A helical protein surface that mixes exposed hydrophobic side chains with charged ones poses a double problem: a partner must cover the former without leaving the latter buried and unpaired. The target here, a GIY-YIG domain-containing protein from Alphaproteobacteria, offered such a surface to a 66-residue minibinder. All complexes described below were modeled, and every binding outcome was a prediction drawn from those models rather than a measurement.

Target sequence: MDKQSRREAIRDYKERKTRAGVYAVRCVATGDVWIAGAANVEGQKARHWFGLRMGSHTNKAIQAAWAVHGEAAMAFEIVENIEAEELTPLGLADLIKARERHWLAALGAKKAVG

Starting binder sequence: QNYSKEQVLKGLKETNKNEKPPELKEKFSDEEAAIVIFKEEMGYDPEFKGIYEVLEEEGLFEKVFQ

Backbone model:
């Protein structure tokens, strides 16, 4: 196993093109929806599902839904991709926040994070 | 929060079982990729500090990030 090629693979992973957006965690058994915007949505399912599997998710409502209804009832989806091109970092952050607020209201949802 | 090595590795493997990132797919086992993903995506969050400590104490970061 080539240590250099493994280090390069890790670097490629770290530098992968990120995708801003708004995502949802859902419990299909209850219809509950939790929303968050993120500058990088690609890793958010892994982060949430890991916390849920360990029983350590900081959003206790999502953790409770997982415990009661099981992993098969829980779903993750991207509800909107946000184009970050031509935006400053501050402009992108403001847009993500605005789109998060939009989807919270449109879906009658709660925050997934925060 | 006290976590066993077995609990941590099980949780990591299940999280990445069917969705290993393309960048890591050919060079890392599922377990190794899960450790890379954990460090990069979750490794600095206070929420996961206990899990970080287990992986560090077991030498798994050192093994994977050589």
């Amino acid at each position: 196993m080539d240590k250099q090629s493994r280090r390069e693979a890790i670097r490629d992973y770290k530098e992968r093109k990120t995708r801003a957006g708004v995502y949802a965690v859902r419990c299909v058994a209850t219809g509950d929806v939790w929303i968050a915007g993120a500058a990088n949505v690609e890793g958010q399912k892994a982060r949430h599902w890991f916390g849920l599997r360990m029983g350590s998710h900081t959003n206790k409502a999502i953790q409770a839904a997982w415990a009661v209804h099981g992993e098969a009832a829980m779903a993750f989806e991207i509800v909107e991709n946000i184009e970050a091109e031509e935006l400053t970092p501050l402009g992108l952050a403001d847009l993500i926040k605005a789109r998060e607020r939009h989807w919270l209201a449109a879906l009658g949802a709660k925050k997934a994070v925060g | 929060q006290n976590y066993s090595k077995e609990q941590v590795l099980k949780g990591l493997k299940e999280t990445n079982k069917n969705e290993k990132p393309p960048e890591l797919k050919e060079k890392f086992s599922d377990e190794e990729a899960a450790i890379v993903i954990f460090k990069e995506e979750m490794g600095y969050d206070p929420e996961f500090k206990g899990i970080y400590e287990v992986l560090e104490e077991e030498g798994l970061f050192e093994k994977v990030f050589q």

One stretch of the target site presented Ile10 and Tyr13 among Arg6, Lys14 and Arg16. Another presented Phe50 and Met54 among Arg47 and Arg53. Each variant was compared with the baseline, meaning the best design found up to that point. All substitutions were made in the binder.

The first variant was L24V. Leu24, in the binder's second helix, had packed against the target's Ala9 and Tyr13. Introduced into the baseline, the substitution was predicted to impair binding severely, and the model found no reliable placement for the binder. Valine is shorter and less suited to a helix, so it may have failed to reach these residues or to support the local fold.

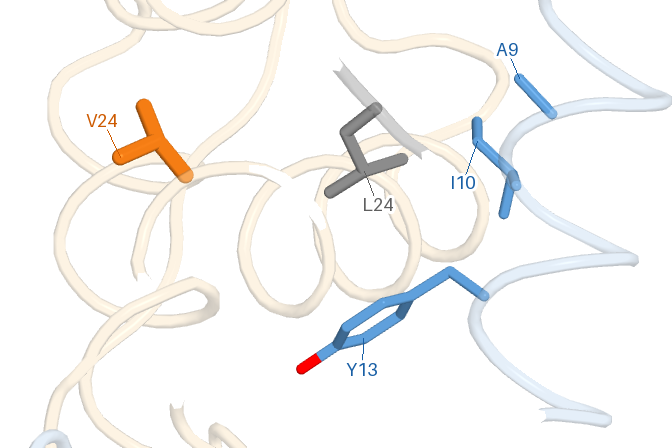
L24V overlaid on the baseline pose near target Ala9, Ile10 and Tyr13, with the old side chain gray, the new one orange and target residues blue. These views use one predicted model apiece and draw its polar contacts as dashes; the text goes by what most predictions agree on, which may be fewer bonds.

In E23I/K27N/F48N, two changes fell in the second helix, where Glu23 had touched the target's Asp12 and Tyr13, and Lys27 its Ser5, Ala9 and, through a backbone hydrogen bond, Arg6. The loop residue Phe48 had rested on the target's Arg47, Phe50 and Gly51. Predicted binding suffered greatly. No dependable complex emerged, and the loss could not be assigned to any one substitution.

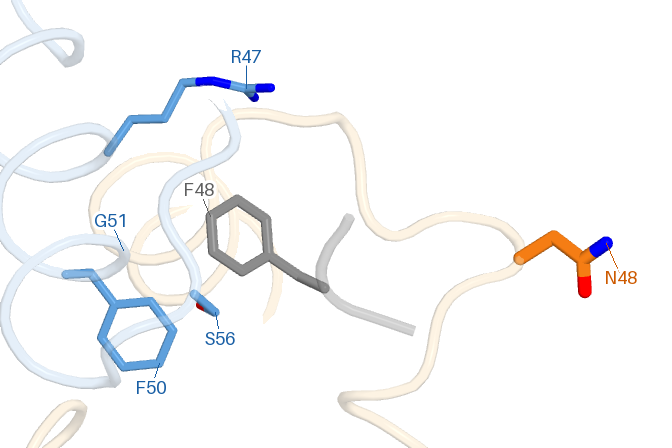
F48N overlaid on the baseline pose beside target Arg47, Phe50 and Gly51.

K27N/D45Y altered Lys27 together with Asp45, a loop residue that had formed a salt bridge with the target's Arg47. This variant was expected to bind far less avidly than the baseline. Its position on the target was uncertain, though the removal of a long side chain and an ion pair offered two possible causes.

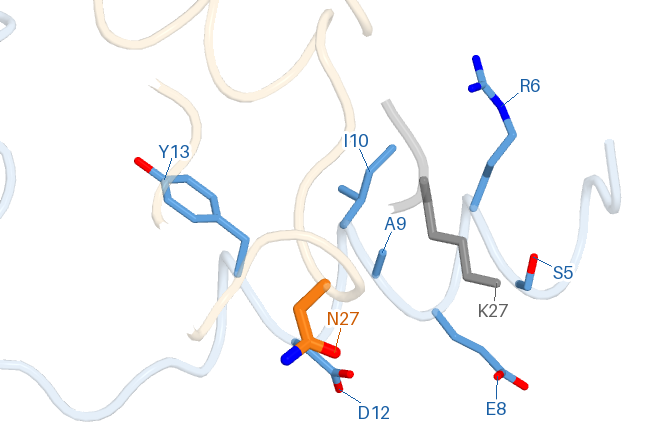
K27N overlaid on the baseline pose near target Ser5, Arg6 and Ala9.

G11T/F48N/I51Q addressed the binder residues around the target's Phe50. Gly11, in the first helix, had only grazed that ring and the target's Arg53 and Met54. Phe48 had packed on the ring, and Ile51, in the fourth helix, on both the ring and Met54. Together the substitutions boosted predicted binding greatly, and the variant became the baseline.

Thr11 now packed against all the residues that glycine had grazed. Asn48 kept contact only with Phe50, while Gln51 preserved the packing of isoleucine and added a hydrogen bond to the target's Ser56. The binder's Gln7 also reached Met54, although its Ile37 drew back from the target's Tyr13 and its Glu47 lost a salt bridge to the target's Arg47. Filling the space above glycine and supplying a polar partner at the patch's edge plausibly helped, but their shares were not separable.

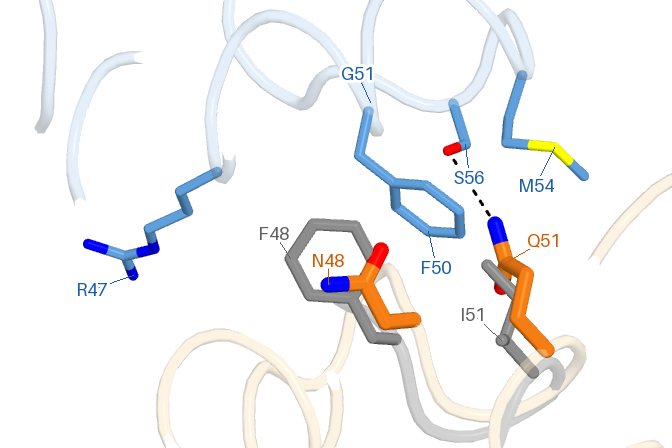
I51Q and F48N with target Arg47, Phe50, Gly51, Met54 and Ser56.

E14Y/I37W/M42L changed Glu14, which had lain against the target's Arg53, and two residues of the third helix: Ile37, which skimmed the target's Tyr13, and Met42, which packed on its Arg47 and Phe50. With these changes, modeled binding deteriorated sharply and no credible arrangement remained. Lost charge, added bulk or the branching of leucine could each have contributed.

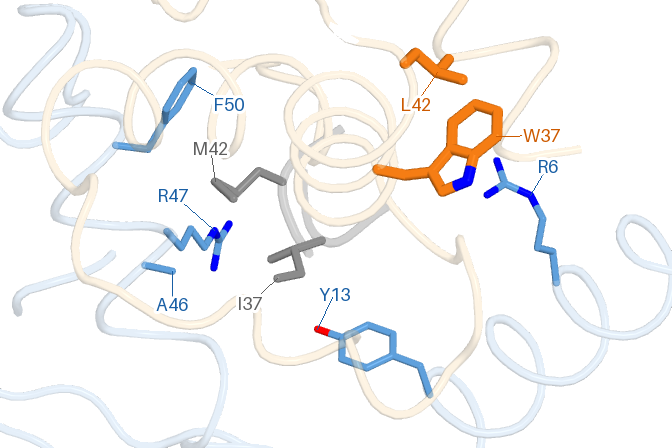
M42L and I37W overlaid on the baseline pose near target Tyr13, Arg47 and Phe50.

F28Y/E40A replaced Phe28, a loop residue lying on the target's Arg6 and Ile10, and Glu40, a third-helix residue lying on its Tyr13 and Lys14. The variant was predicted to bind much less avidly, and its docking was unresolved. The added hydroxyl may have been poorly accommodated, or alanine may have left too much of the target uncovered.

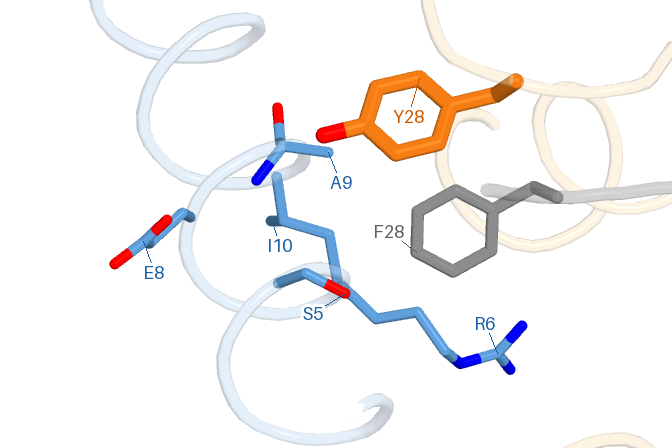
F28Y overlaid on the baseline pose near target Arg6, Ala9 and Ile10.

E14K reversed the charge of the first-helix glutamate that had packed against the target's Arg53. Placed in the baseline, this substitution alone greatly impaired computed binding. No trustworthy complex was obtained, but repulsion between lysine and the neighboring arginine was a reasonable inference.

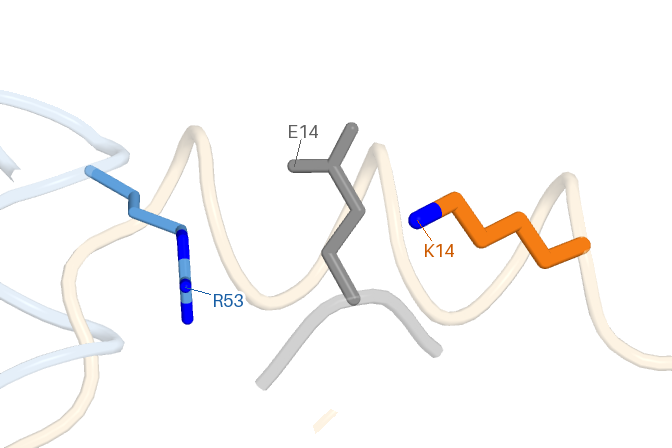
E14K overlaid on the baseline pose beside target Arg53.

E19L/K27N combined a change at Glu19, a loop residue with no persistent target contact, with one at Lys27, which now packed on the target's Ser5, Arg6 and Ala9. Predicted binding suffered heavily, and the binder had no well-defined seat. Because only Lys27 had touched the target consistently, its replacement was the likelier cause.

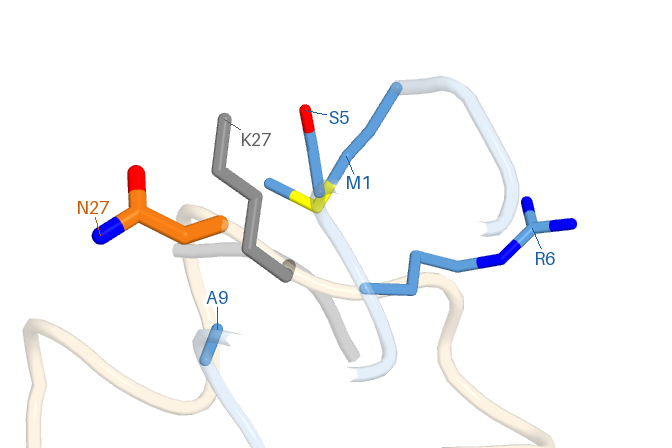
K27N near target Met1, Ser5, Arg6 and Ala9.

E23I was then tested alone, replacing the glutamate that had packed on the target's Asp12 and Tyr13. It was expected to bind far less avidly than the baseline and gave no reliable geometry. Removing an acid near an aspartate might have seemed helpful, but the long, flexible glutamate may have suited this partly polar surface better than a branched hydrocarbon.

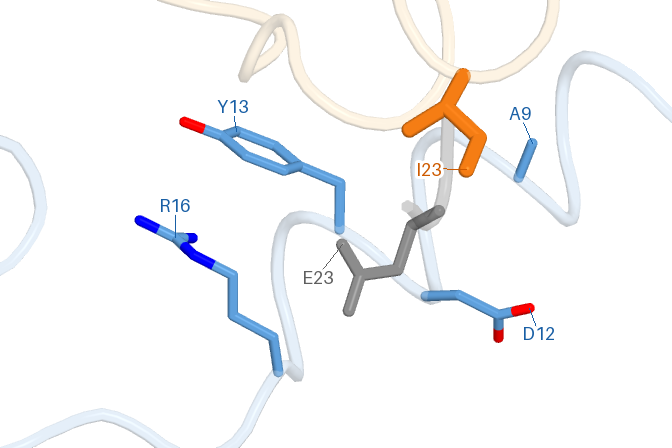
E23I overlaid on the baseline pose near target Asp12, Tyr13 and Arg16.

I37Y/D45W/E47T altered Ile37, at the fringe of the target's Tyr13; Asp45, paired with its Arg47; and the loop residue Glu47, which touched its Thr58. The combination was predicted to weaken binding drastically, leaving the complex ill defined. Two acids had been removed near an arginine and two large rings introduced, so charge and crowding were both possible explanations.

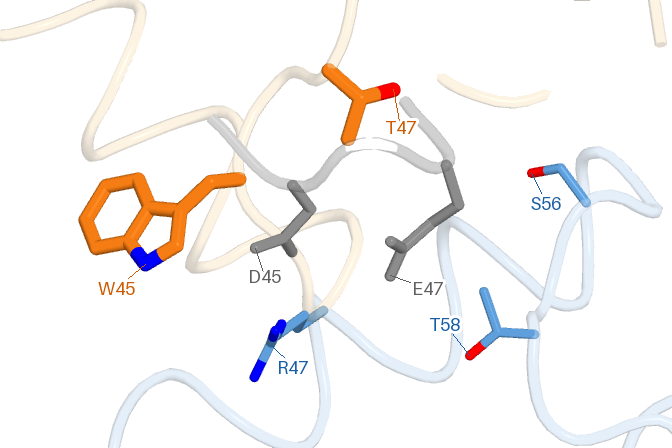
E47T and D45W overlaid on the baseline pose near target Arg47, Ser56 and Thr58.

T11G/Q51I/V64I restored the original residues at positions 11 and 51, where threonine and glutamine had packed on the target's Phe50 and Met54, and enlarged Val64, a fifth-helix residue just brushing its Arg6 and Ile10. Modeled binding fell steeply. Gly11 made only glancing contact, Ile51 lost the target's Met54 and the hydrogen bond to its Ser56, and Ile64 remained marginal. The binder's Thr15 and Met42 also left Phe50 and its Gln7 left Met54, although its Glu14 gained a backbone hydrogen bond with the target's Arg53. Since Asn48 was retained, the result suggested that Thr11, Gln51 or both mattered, with the caveat that V64I was never tested alone.

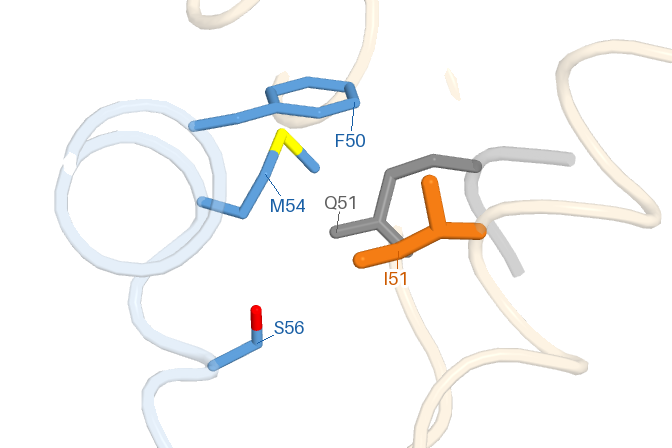
Q51I with target Phe50, Met54 and Ser56.

V36A/E40R/Q51H changed Val36, which had packed on the target's Ile10; Glu40, which had lain on its Tyr13 and Lys14; and Gln51, the partner of its Ser56. The variant was expected to bind much less avidly than the baseline. Ala36 touched Tyr13 instead of Ile10, Arg40 brought a positive charge close to the target's Arg16, and His51 kept its packing but lacked the hydrogen bond. The binder's Glu23 gained a salt bridge to Arg16, while its Gln66 lost hold of the target's Lys3 and Arg7. Repulsion and lost contacts probably outweighed the new ion pair.

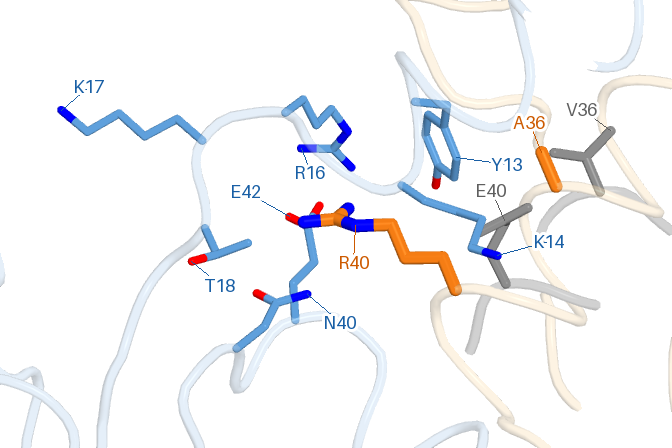
E40R and V36A, with the old binder overlaid on the new pose, near target Tyr13, Lys14 and Arg16.

K27N was next made by itself, shortening the residue that had packed on the target's Ser5, Arg6 and Ala9 and shared a backbone hydrogen bond with Arg6. On its own it severely impaired predicted binding, and no convincing placement was found. Asparagine lacks the long aliphatic stem of lysine and is a poorer helix former. Either deficit could have contributed to the earlier losses involving K27N.

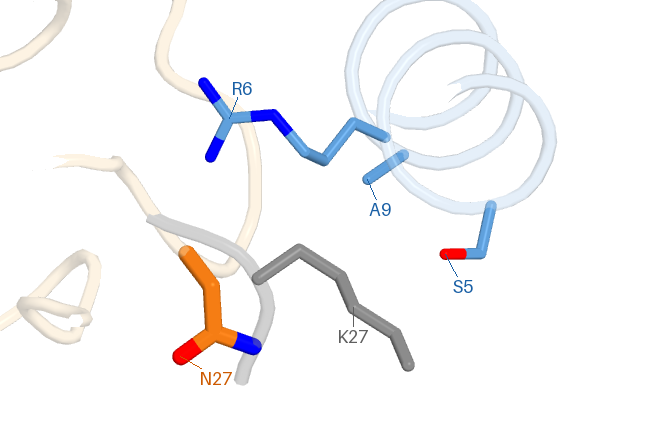
K27N overlaid on the baseline pose beside target Ser5, Arg6 and Ala9.

E23I/K27N paired the two second-helix substitutions, at residues that together had covered the target from Ser5 to Tyr13. Computed binding again suffered greatly, without a settled complex. Neither substitution appeared to compensate for the other.

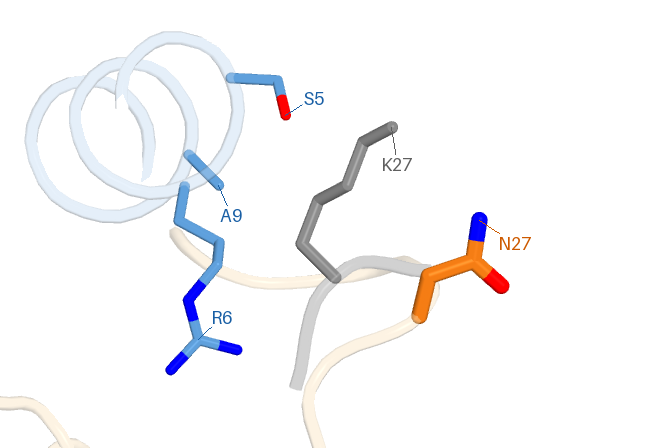
The K27N substitution of E23I/K27N overlaid on the baseline pose near target Ser5, Arg6 and Ala9.

Y3F/E14K/E41Y altered Tyr3, which had packed on the target's Met54; Glu14, beside its Arg53; and Glu41, a third-helix residue that had hydrogen-bonded to its Tyr13 and formed a salt bridge with its Arg16. The variant was predicted to bind far less avidly, and its orientation was indeterminate. E14K alone had been enough for such a loss, so little could be learned about the other two.

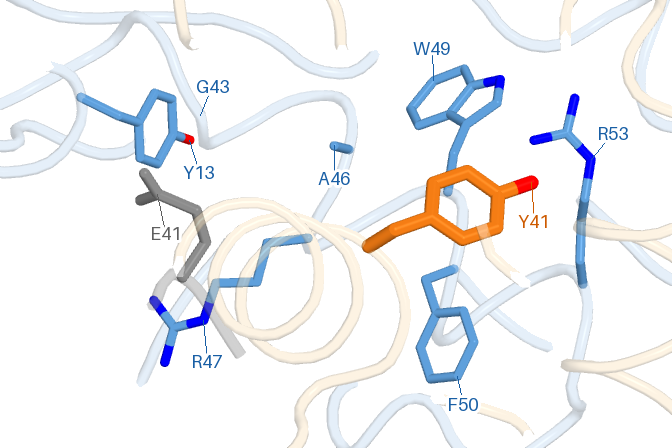
E41Y overlaid on the baseline pose near target Tyr13, Ala46 and Arg47.

D45Y, made singly, replaced the aspartate paired with the target's Arg47. In this baseline it was predicted to impair binding greatly. Tyr45 made no lasting contact with the target, and the binder's Lys27 no longer packed on the target's Arg6. An ion pair had apparently been surrendered with nothing in return.

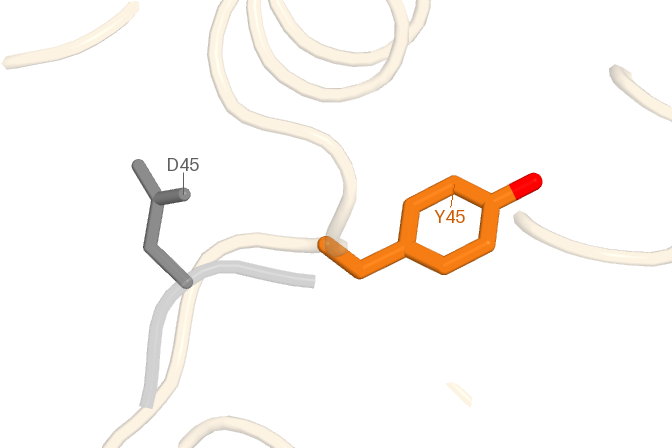
D45Y, with the old binder overlaid on the new pose and no target residue near enough to be drawn.

E32D/N48L shortened Glu32, the third-helix partner of the target's Arg6, and made Asn48, which touched its Phe50, hydrophobic. Predicted binding suffered, though less than in the preceding variant. Asp32 kept the salt bridge and Leu48 still packed on Phe50, so the contacts did not explain the decline.

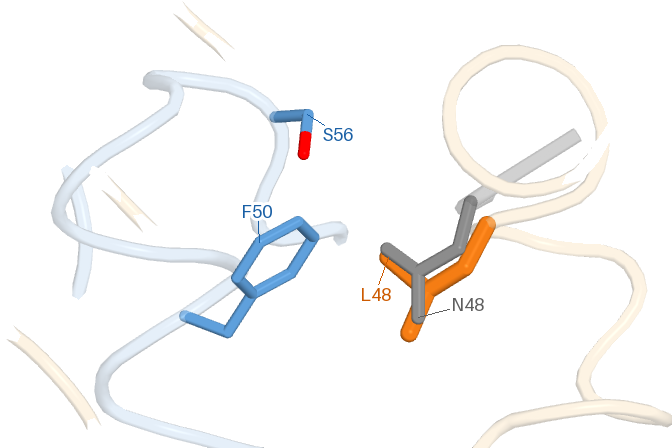
N48L with target Phe50 and Ser56.

E41D removed one methylene from the acid that had engaged the target's Tyr13 and Arg16. The variant was expected to bind more avidly and became the baseline. Asp41 preserved both the hydrogen bond and the salt bridge and also packed against Tyr13. The shorter side chain probably held the same charge in a snugger, less mobile arrangement.

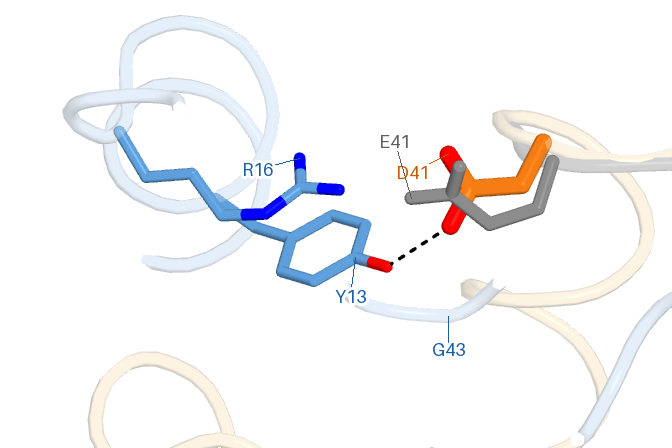
E41D with target Tyr13, Arg16 and Gly43.

N16L/D45Y changed Asn16, a first-helix residue at the margin of the target's Ala46, together with Asp45, still paired with the target's Arg47. Introduced into the new baseline, the pair boosted predicted binding and was retained.

Leu16 remained peripheral, but Tyr45 now packed on Arg47 and hydrogen-bonded to the target's Gln44. The binder's Glu47 took over the salt bridge to Arg47 and exchanged contact with the target's Thr58 for packing on His57 and a backbone hydrogen bond with Ser56. The binder's Lys27 lost contact with the target's Ala9. Tyrosine may have been tolerated this time because another acid paired with the arginine. Whether that depended on Asp41, Leu16 or both was not established, and leucine might also have helped by stabilizing its helix.

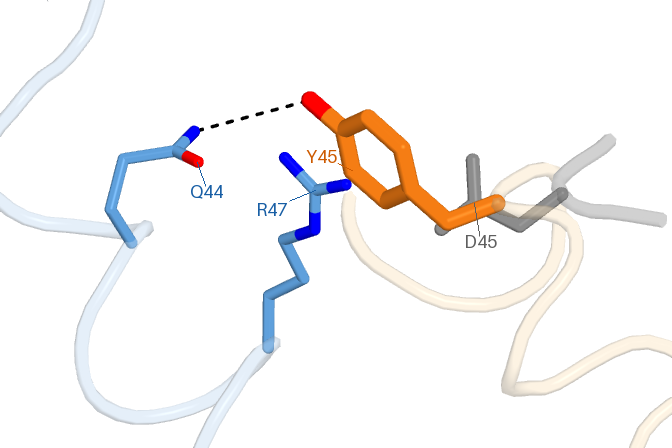
D45Y with target Gln44 and Arg47.

This last variant was the best overall. It carried G11T/N16L/E41D/D45Y/F48N/I51Q, had a confidently modeled interface and was predicted to bind far better than the starting design.

Final binder sequence: QNYSKEQVLKTLKETLKNEKPPELKEKFSDEEAAIVIFKEDMGYYPENKGQYEVLEEEGLFEKVFQ

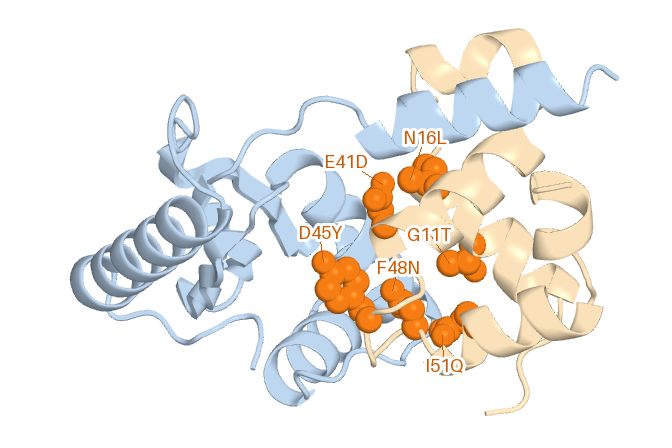
The final complex, with the target pale blue, the binder pale orange and the side chains that differ from the start shown as orange spheres.

The predictions favored a binder that covered both hydrophobic patches and met the surrounding arginines with acids. At the target's Phe50 and Met54, they favored Thr11, Asn48 and Gln51 as a set, combining close packing with a hydrogen bond to the target's Ser56, alongside the binder's Leu12, Phe38 and Met42. Along the target's Ser5 to Tyr13, they favored the reach of the binder's Glu23, Leu24 and Lys27, with its Phe28, Val36 and Phe65 covering the target's Ile10.

Among the charges, the preferred arrangement placed the binder's Glu14 at the target's Arg53, Glu32 at Arg6 and the short Asp41 at Tyr13 and Arg16. The target's Arg47 appeared to need an acidic partner, either Asp45 or, when position 45 held tyrosine, Glu47. The predictions argued against shorter or β-branched replacements on the contact face of the second helix, against a positive charge at binder position 14 and possibly 40, and against removing an ion pair that no neighboring residue could restore.